A tyrosine on a loop marks the site explored here on RutF, a flavin reductase (DIM6/NTAB) family NADH-FMN oxidoreductase from Kribbella.

The target sequence: MTSEPSGTIAPGDFRLALGRFGSGITIMSTLQAGVAHAMTANAFTSVSLDPPLVLVCVDKGVRMHDAVLDCGYWAASVLAASQQPIAERFARSGRDLYSQFDGIPTTAGPKTGCLLVTGALSWLECRTWATYEGGDHTIVVGEILSLGTNEAADPVALMYYAGQYRELPGE

The starting design, a 78-residue minibinder: GLTAELEISKSSLEAADDDFALAGRVTDEDTGKTRQVRVQVNKEDPNKITPETASYYDPETGKYVKAKDVSVRVTVTD

Predicted starting complex, target first:
């Protein structure tokens, strides 16, 4: 692999290197004026136990960005491997806001009203705690208001590795 | 009214840990306008839907309102 000698990192090299760091897949959701927004997010991590914080990095150019900042509440659903079609749907740009959830079972989060994807391995609801500039992304830090796990789900996680969706069985 | 036809796979239904909402669209044949419909689905009997459990989005108010003019049917697929 090569990079530019001037110290510039080519986007392809960035994606290739970062693709070696496998991740789970979430669906981040929020509401804007009562309209649900969702996107597939793998730039998600825990931040703190006390207070209980997580973050998602949100591209400034996607509709979710302004929607989540306007709302101040959001949710994340950690997908099972069987839910790869859901991850693929919400990774595409240009989705119709009114049809994007067609055929996808959801529940409204009890603390936020933000949509949770039914059948996911786990879920959490957040109040935005802080935001930070992250170049072409905004780092959205959320304080967890509630969370849970799905005891009915087969605990096979949906993963993203080397630009591909993969599975990780539970123990 | 109109009938909104929604689908859920059997595997998705079985993975649900409780009742859930499904979304779909209906097009009003007289106006050509499309509205999102959402219904609360009983996990144990997905065809048990009442008018009080269906709603659609009103873009003028930004809120979901009851969908009294739409009948909803849920099909479980393999």
């Amino acid at each position: 692999m090569t990079s530019e000698p001037s110290g510039t990192i080519a986007p392809g090299d960035f994606r290739l290197a970062l693709g070696r760091f496998g991740s789970g897949i979430t669906i981040m959701s929020t509401l804007q004026a009562g309209v649900a927004h969702a996107m597939t997010a793998n730039a998600f991590t825990s931040v703190s136990l006390d207070p209980p914080l997580v973050l998602v990095c949100v591209d400034k150019g996607v509709r979710m960005h302004d929607a989540v900042l306007d709302c101040g509440y959001w949710a994340a659903s950690v997908l099972a491997a069987s839910q790869q079609p859901i991850a693929e749907r919400f990774a595409r740009s240009g989705r119709d806001l009114y049809s994007q959830f067609d055929g996808i079972p959801t529940t409204a989060g009890p603390k936020t009203g933000c949509l949770l994807v039914t059948g996911a391995l786990s879920w959490l609801e957040c109040r935005t705690w802080a935001t930070y500039e992250g170049g072409d992304h905004t780092i959205v830090v959320g304080e967890i208001l509630s969370l849970g796990t799905n005891e009915a789900a087969d605990p096979v996680a949906l993963m993203y590795y080397a630009g591909q969706y993969r599975e990780l069985p539970g123990e | 009214g109109l009938t909104a036809e929604l689908e859920i796979s059997k595997s998705s239904l079985e993975a649900a840990d409780d009742d859930f909402a499904l979304a779909g669209r209906v097009t009003d044949e007289d106006t050509g306008k499309t509205r999102q419909v959402r219904v609360q689905v009983n996990k144990e009997d997905p065809n048990k839907i009442t008018p009080e459990t269906a709603s659609y989005y009103d873009p003028e108010t930004g809120k979901y309102v009851k969908a009294k003019d739409v009948s909803v049917r849920v099909t479980v697929t393999d």

That tyrosine is the target's Y98, and the binder begins with Q36 and Y57 against it, while the binder's second strand forms backbone hydrogen bonds with target G103 and T106. Every structure and outcome here is computed, and none is measured.

## Variant 1: A23N + Q36F

Binder A23 pairs its backbone with target G103, and Q36, on the third strand, rests against target Y98 and hydrogen-bonds to its backbone. What happens with A23N + Q36F?

The pair is predicted to weaken binding, and no reliable pose emerges. Phenylalanine cannot hydrogen-bond as glutamine does, which may matter, though either replacement could be responsible.

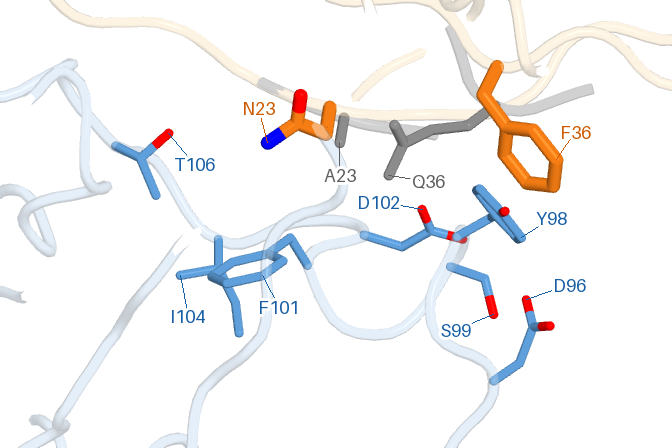
A23N + Q36F near target Y98, F101 and D102, with old side chains gray, new ones orange and target residues blue. Only one of the repeated predictions is pictured each time, with dashes for its possible hydrogen bonds; the discussion ignores those that don't recur across predictions.

## Variant 2: G24V + R25A

On the binder's second strand, G24 grazes target D102, while R25 forms a salt bridge with D102 and touches target S99. How does G24V + R25A fare?

It comes out behind the starting design in the prediction, with no dependable placement. Alanine cannot keep the salt bridge, and valine may crowd the space around the former glycine.

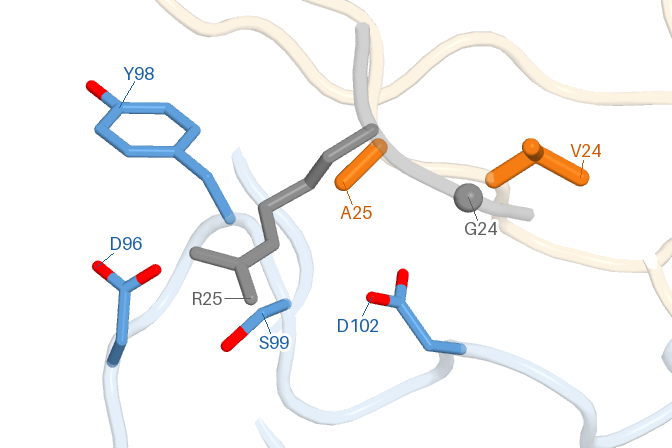
G24V + R25A laid onto the earlier pose, beside target Y98, S99 and D102.

## Variant 3: A15S + A23V

A15, in the binder's helix, touches target G119 and hydrogen-bonds through its backbone to target N150. Binder A23 has its backbone bond to target G103. What does A15S + A23V do?

It is predicted to strengthen binding greatly and becomes the running best. V23 packs against target F101, S15 has no lasting contact, and the pose shifts. Binder R25 trades target D102 for D96 and joins binder T34 against Y98. Binder L22 leaves target P105, and Q36 loses its hydrogen bond to Y98. Valine's nonpolar fit against a phenyl ring is a plausible cause, but the two replacements are not tested separately.

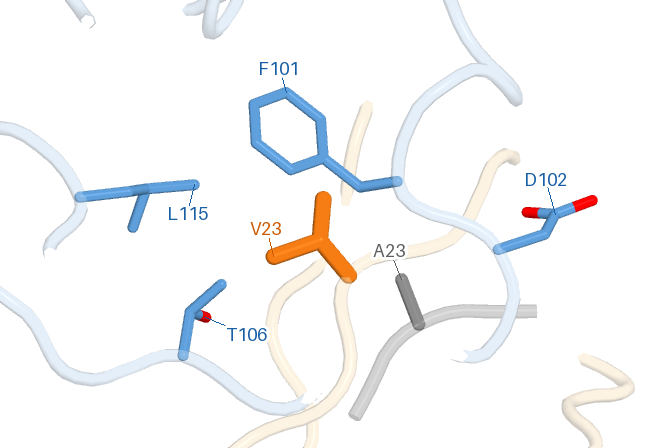
A23V among target F101, D102, T106 and L115.

## Variant 4: L22E + R38N

Binder L22 now lies against target G103, and R38, on the third strand, just reaches target T107 and A108. Where does L22E + R38N land?

It falls far behind the running best in the prediction, without a credible pose. A charged glutamate may be a poor substitute for leucine's nonpolar contact, although the asparagine could contribute.

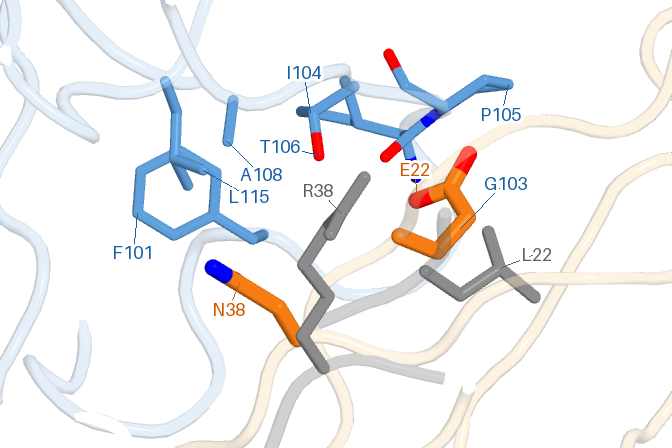
L22E + R38N laid onto the earlier pose, near target G103, P105 and A108.

## Variant 5: A21P + R35L

Binder A21 pairs backbone to backbone with target T106, a strand residue, and binder R35 brushes target Y98. What follows from A21P + R35L?

This is expected to hurt badly, and the binder finds no convincing position. Proline lacks a backbone NH and fits strands poorly, so disrupted pairing is a likely explanation, with the leucine's part unknown.

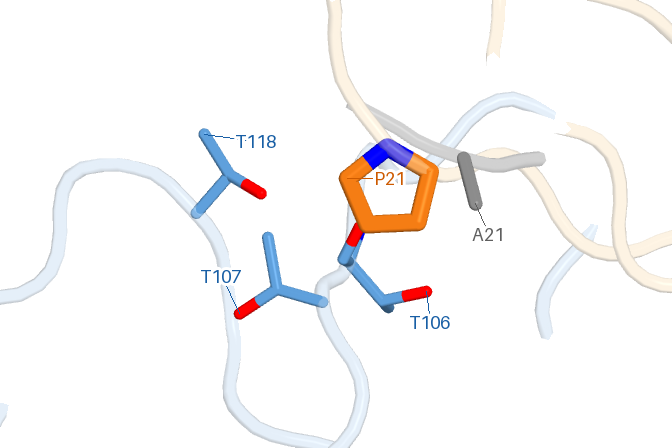
A21P laid onto the earlier pose, beside target T106, T107 and T118.

## Variant 6: A21T + R25L

Binder A21 pairs with target T106, while R25 forms a salt bridge with target D96 and leans on Y98. How about A21T + R25L?

Predicted binding weakens sharply, leaving the pose uncertain. Leucine removes a polar group next to the target loop, and threonine adds one where nonpolar surface may be preferred. Either could be costly.

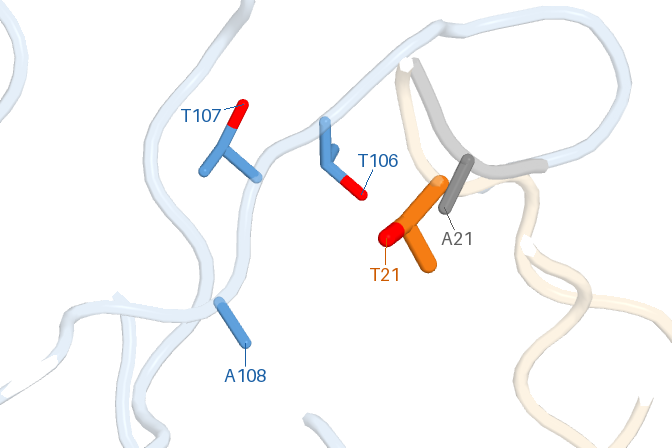
A21T beside target T106, T107 and A108.

## Variant 7: F20Q

F20, on the binder's second strand, lies against target P105 and T118. What is the effect of F20Q?

This single replacement is predicted to weaken binding greatly, and no trustworthy pose remains. Aromatic rings stack well on proline, and a flexible, polar glutamine probably cannot supply that surface.

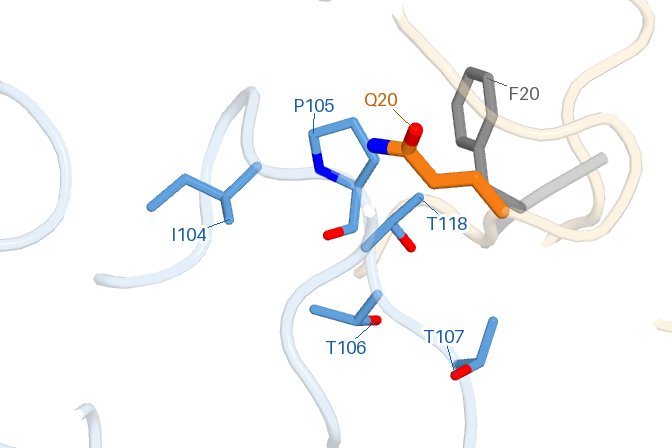
F20Q laid onto the earlier pose, near target P105 and T118.

## Variant 8: Q36G + Y57M

Binder Q36 touches target V35, A36 and Y98 and hydrogen-bonds to the backbones of target A36 and L97. Y57, on the binder's fourth strand, meets target L31 and G34 and bonds to the T112 backbone. What comes of Q36G + Y57M?

The variant comes out far behind in the prediction and has no settled pose. Neither new residue can reproduce those side-chain hydrogen bonds, and glycine may also loosen the strand.

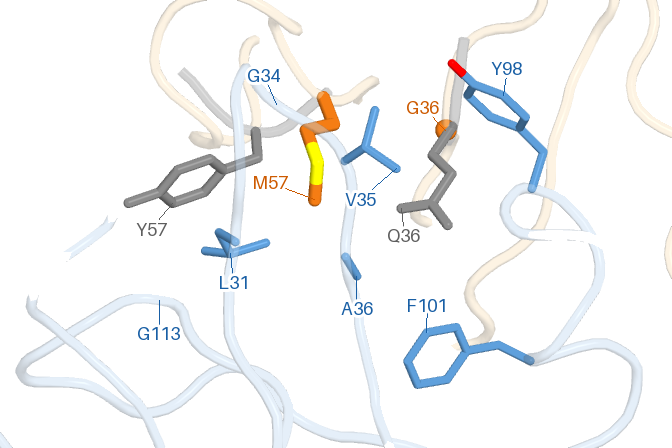
Q36G + Y57M laid onto the earlier pose, among target L31, G34, A36 and Y98.

## Variant 9: R38E

Binder R38 makes only glancing contact with target T107 and A108. What does reversing its charge with R38E do?

It is expected to hurt. Glutamate skims the same residues and target L115 without packing firmly. A short, charged side chain probably suits this largely nonpolar patch poorly.

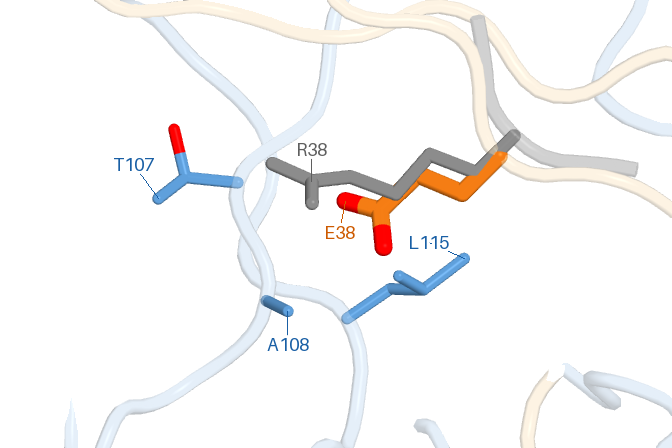
R38E beside target T107, A108 and L115.

## Variant 10: R38Y

And if the same binder arginine, at the edge of target T107 and A108, becomes tyrosine?

R38Y comes out ahead in the prediction and is carried forward. Y38 packs against target L115, although binder F20 loses its contact with target T118. The ring likely covers the leucine better than either charged side chain does.

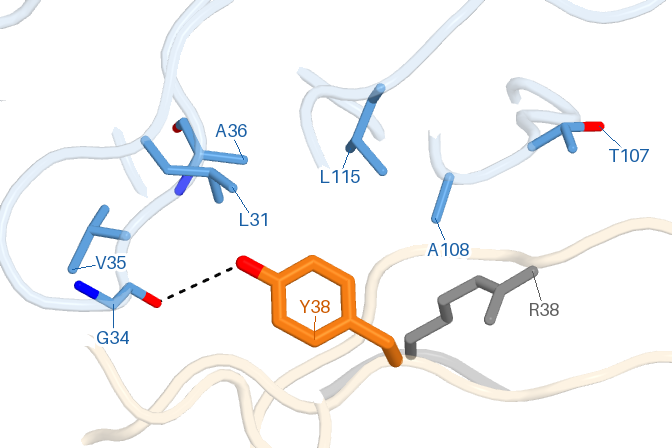
R38Y among target G34, A36, A108 and L115.

## Variant 11: A21Y + Y64W

The backbone of binder A21 bonds to target T106. Y64, on the binder's fifth strand, sits against target A108 and G113 and hydrogen-bonds to the G113 backbone. How does A21Y + Y64W compare?

It is predicted to weaken binding severely, with no clear docking position. Both side chains grow and may crowd the interface, and tryptophan also lacks tyrosine's hydroxyl.

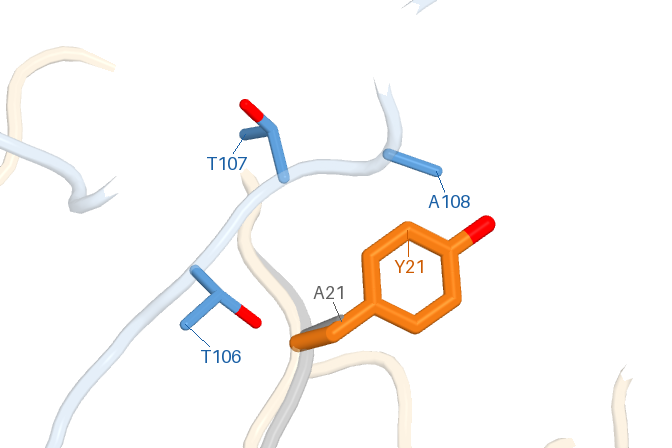
A21Y beside target T106, T107 and A108.

## Variant 12: T34S

T34, on the binder's third strand, touches target Y98. Does removing a methyl group with T34S matter?

Predicted binding is about the same, and the running best keeps threonine. Serine still touches Y98, suggesting that the methyl adds little.

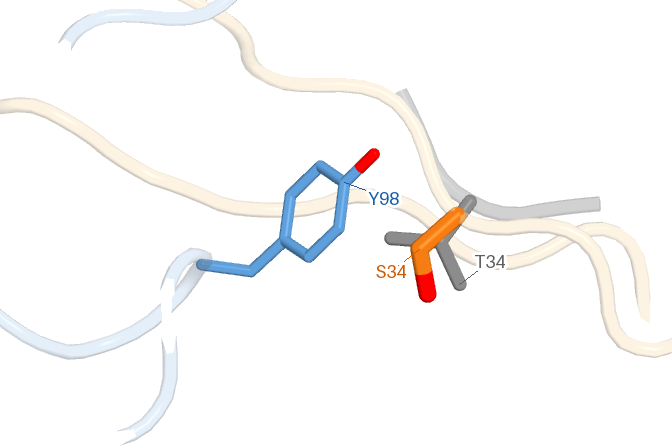
T34S next to target Y98.

## Variant 13: R25N

In the running best, binder R25 lies along target Y98 and S99. What does R25N bring?

It comes out roughly level in the prediction, so arginine stays. Asparagine keeps contact with Y98 and hydrogen-bonds to its backbone. A positive charge therefore seems dispensable here, at least when a polar side chain takes its place.

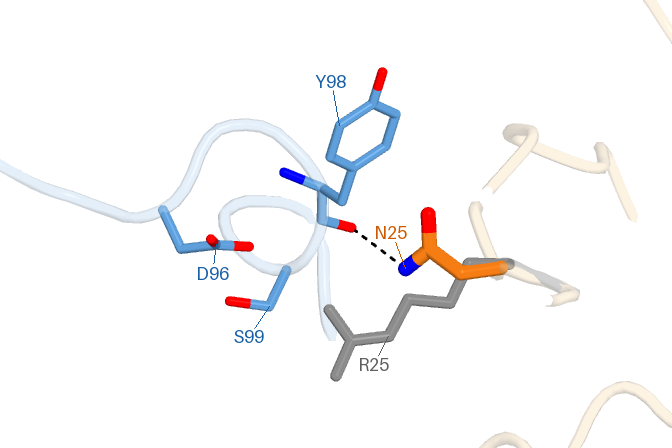
R25N near target D96, Y98 and S99.

## Variant 14: S12A + F20W

Binder S12, in the helix, and F20 both rest on target P105. What happens with S12A + F20W?

The pair is expected to hurt greatly, and the binder cannot be placed with confidence. Tryptophan may be too bulky for this spot, though losing the serine hydroxyl could also matter.

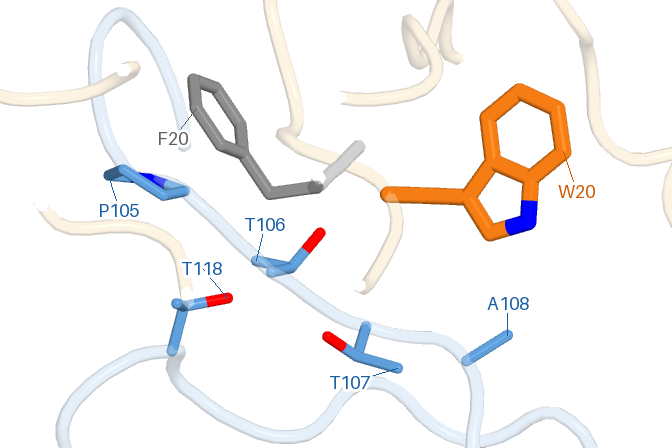
F20W laid onto the earlier pose, near target P105, T106 and T118.

## Variant 15: Y64K

Binder Y64 covers target A108 and G113 and bonds to the latter's backbone. How does Y64K fare?

It is predicted to weaken binding. Lysine only grazes A108, and the G113 contacts disappear. The tyrosine's flat ring and hydroxyl appear to fit this surface better than a flexible, charged chain.

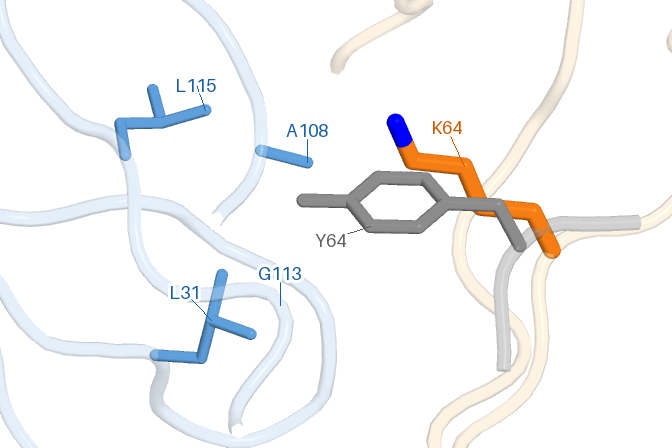
Y64K among target L31, A108, G113 and L115.

## Variant 16: A21V

Binder A21 holds target T106 through backbone hydrogen bonds. What does A21V do?

It is expected to help and joins the running best. The T106 bonds persist, while binder I8 stops packing against target P105 and binder Q36 against target A36. These contacts do not explain the gain. Valine's preference for strands may steady the pairing, but threonine shares that preference, so Variant 6 would have to reflect threonine's polarity or the accompanying R25L.

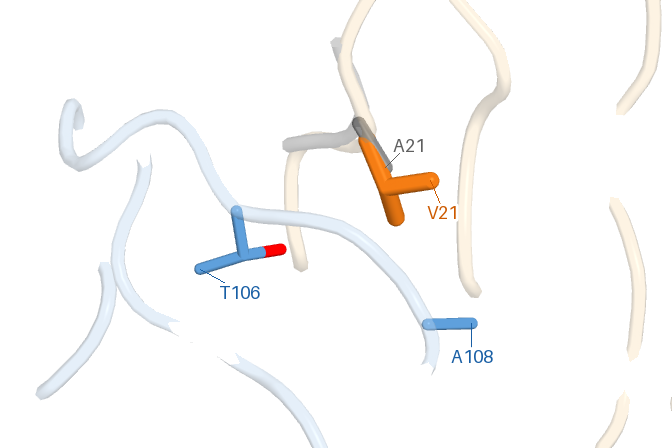
A21V beside target T106 and A108.

## Variant 17: V23A + Q36N

Binder V23 meets target F101, while binder Q36 leans on target Y98 and bonds to the backbone of target A36. What results from shortening both with V23A + Q36N?

The variant comes out far behind in the prediction. A23 still touches F101, and N36 bonds to the backbones of target A36 and Y98 but no longer packs against the tyrosine. Binder R25 switches its salt bridge from target D102 to D96 and loses its S99 contact and its bond to the Y98 backbone. Thinner packing may be the cause, though the cost cannot be assigned to either replacement.

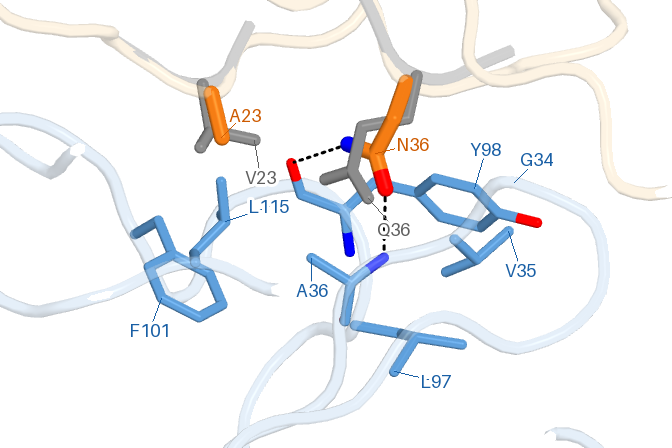
V23A + Q36N among target A36, Y98 and F101.

## What the target wants

The overall best is Variant 16, which carries A15S + A21V + A23V + R38Y. It comes out far ahead of the start in the prediction, with a confidently modelled interface.

Its sequence: GLTAELEISKSSLESADDDFVLVGRVTDEDTGKTRQVYVQVNKEDPNKITPETASYYDPETGKYVKAKDVSVRVTVTD

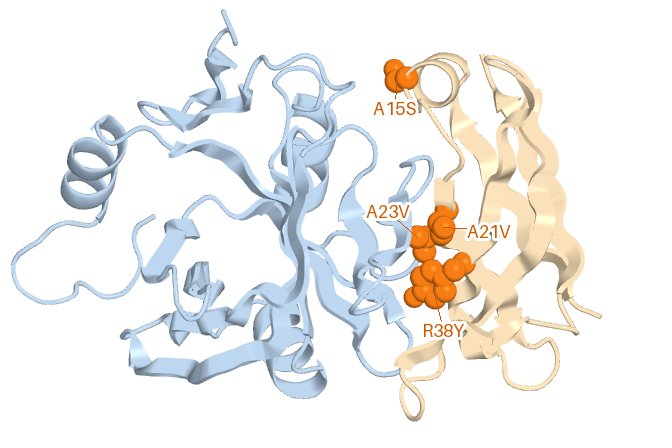
The final complex, with the target pale blue, the binder pale orange and side chains that differ from the start shown as orange spheres.

The predictions favor a binder strand that pairs with target T106 and carries nonpolar side chains: phenylalanine at 20 against target P105, valine at 21, and probably valine at 23 against target F101. They also favor tyrosine at binder position 38, which in the final model covers target A36 and L115 and bonds to the G34 and A36 backbones, and at 64, over target A108 and G113. Binder Y57 covers target L31 and G34, though its contribution is never isolated.

Around target Y98, the predictions favor polar side chains that also pack. Binder position 25 accepts arginine or asparagine and 34 accepts threonine or serine, while every variant that replaces Q36, always alongside another change, falls behind.

The clearest things to avoid in the binder, according to the predictions, are glutamine at 20, glutamate at 38 and lysine at 64. Paired replacements cast less certain doubt on proline or tyrosine at 21, glutamate at 22, nonpolar residues at 25, and tryptophan at 20 or 64.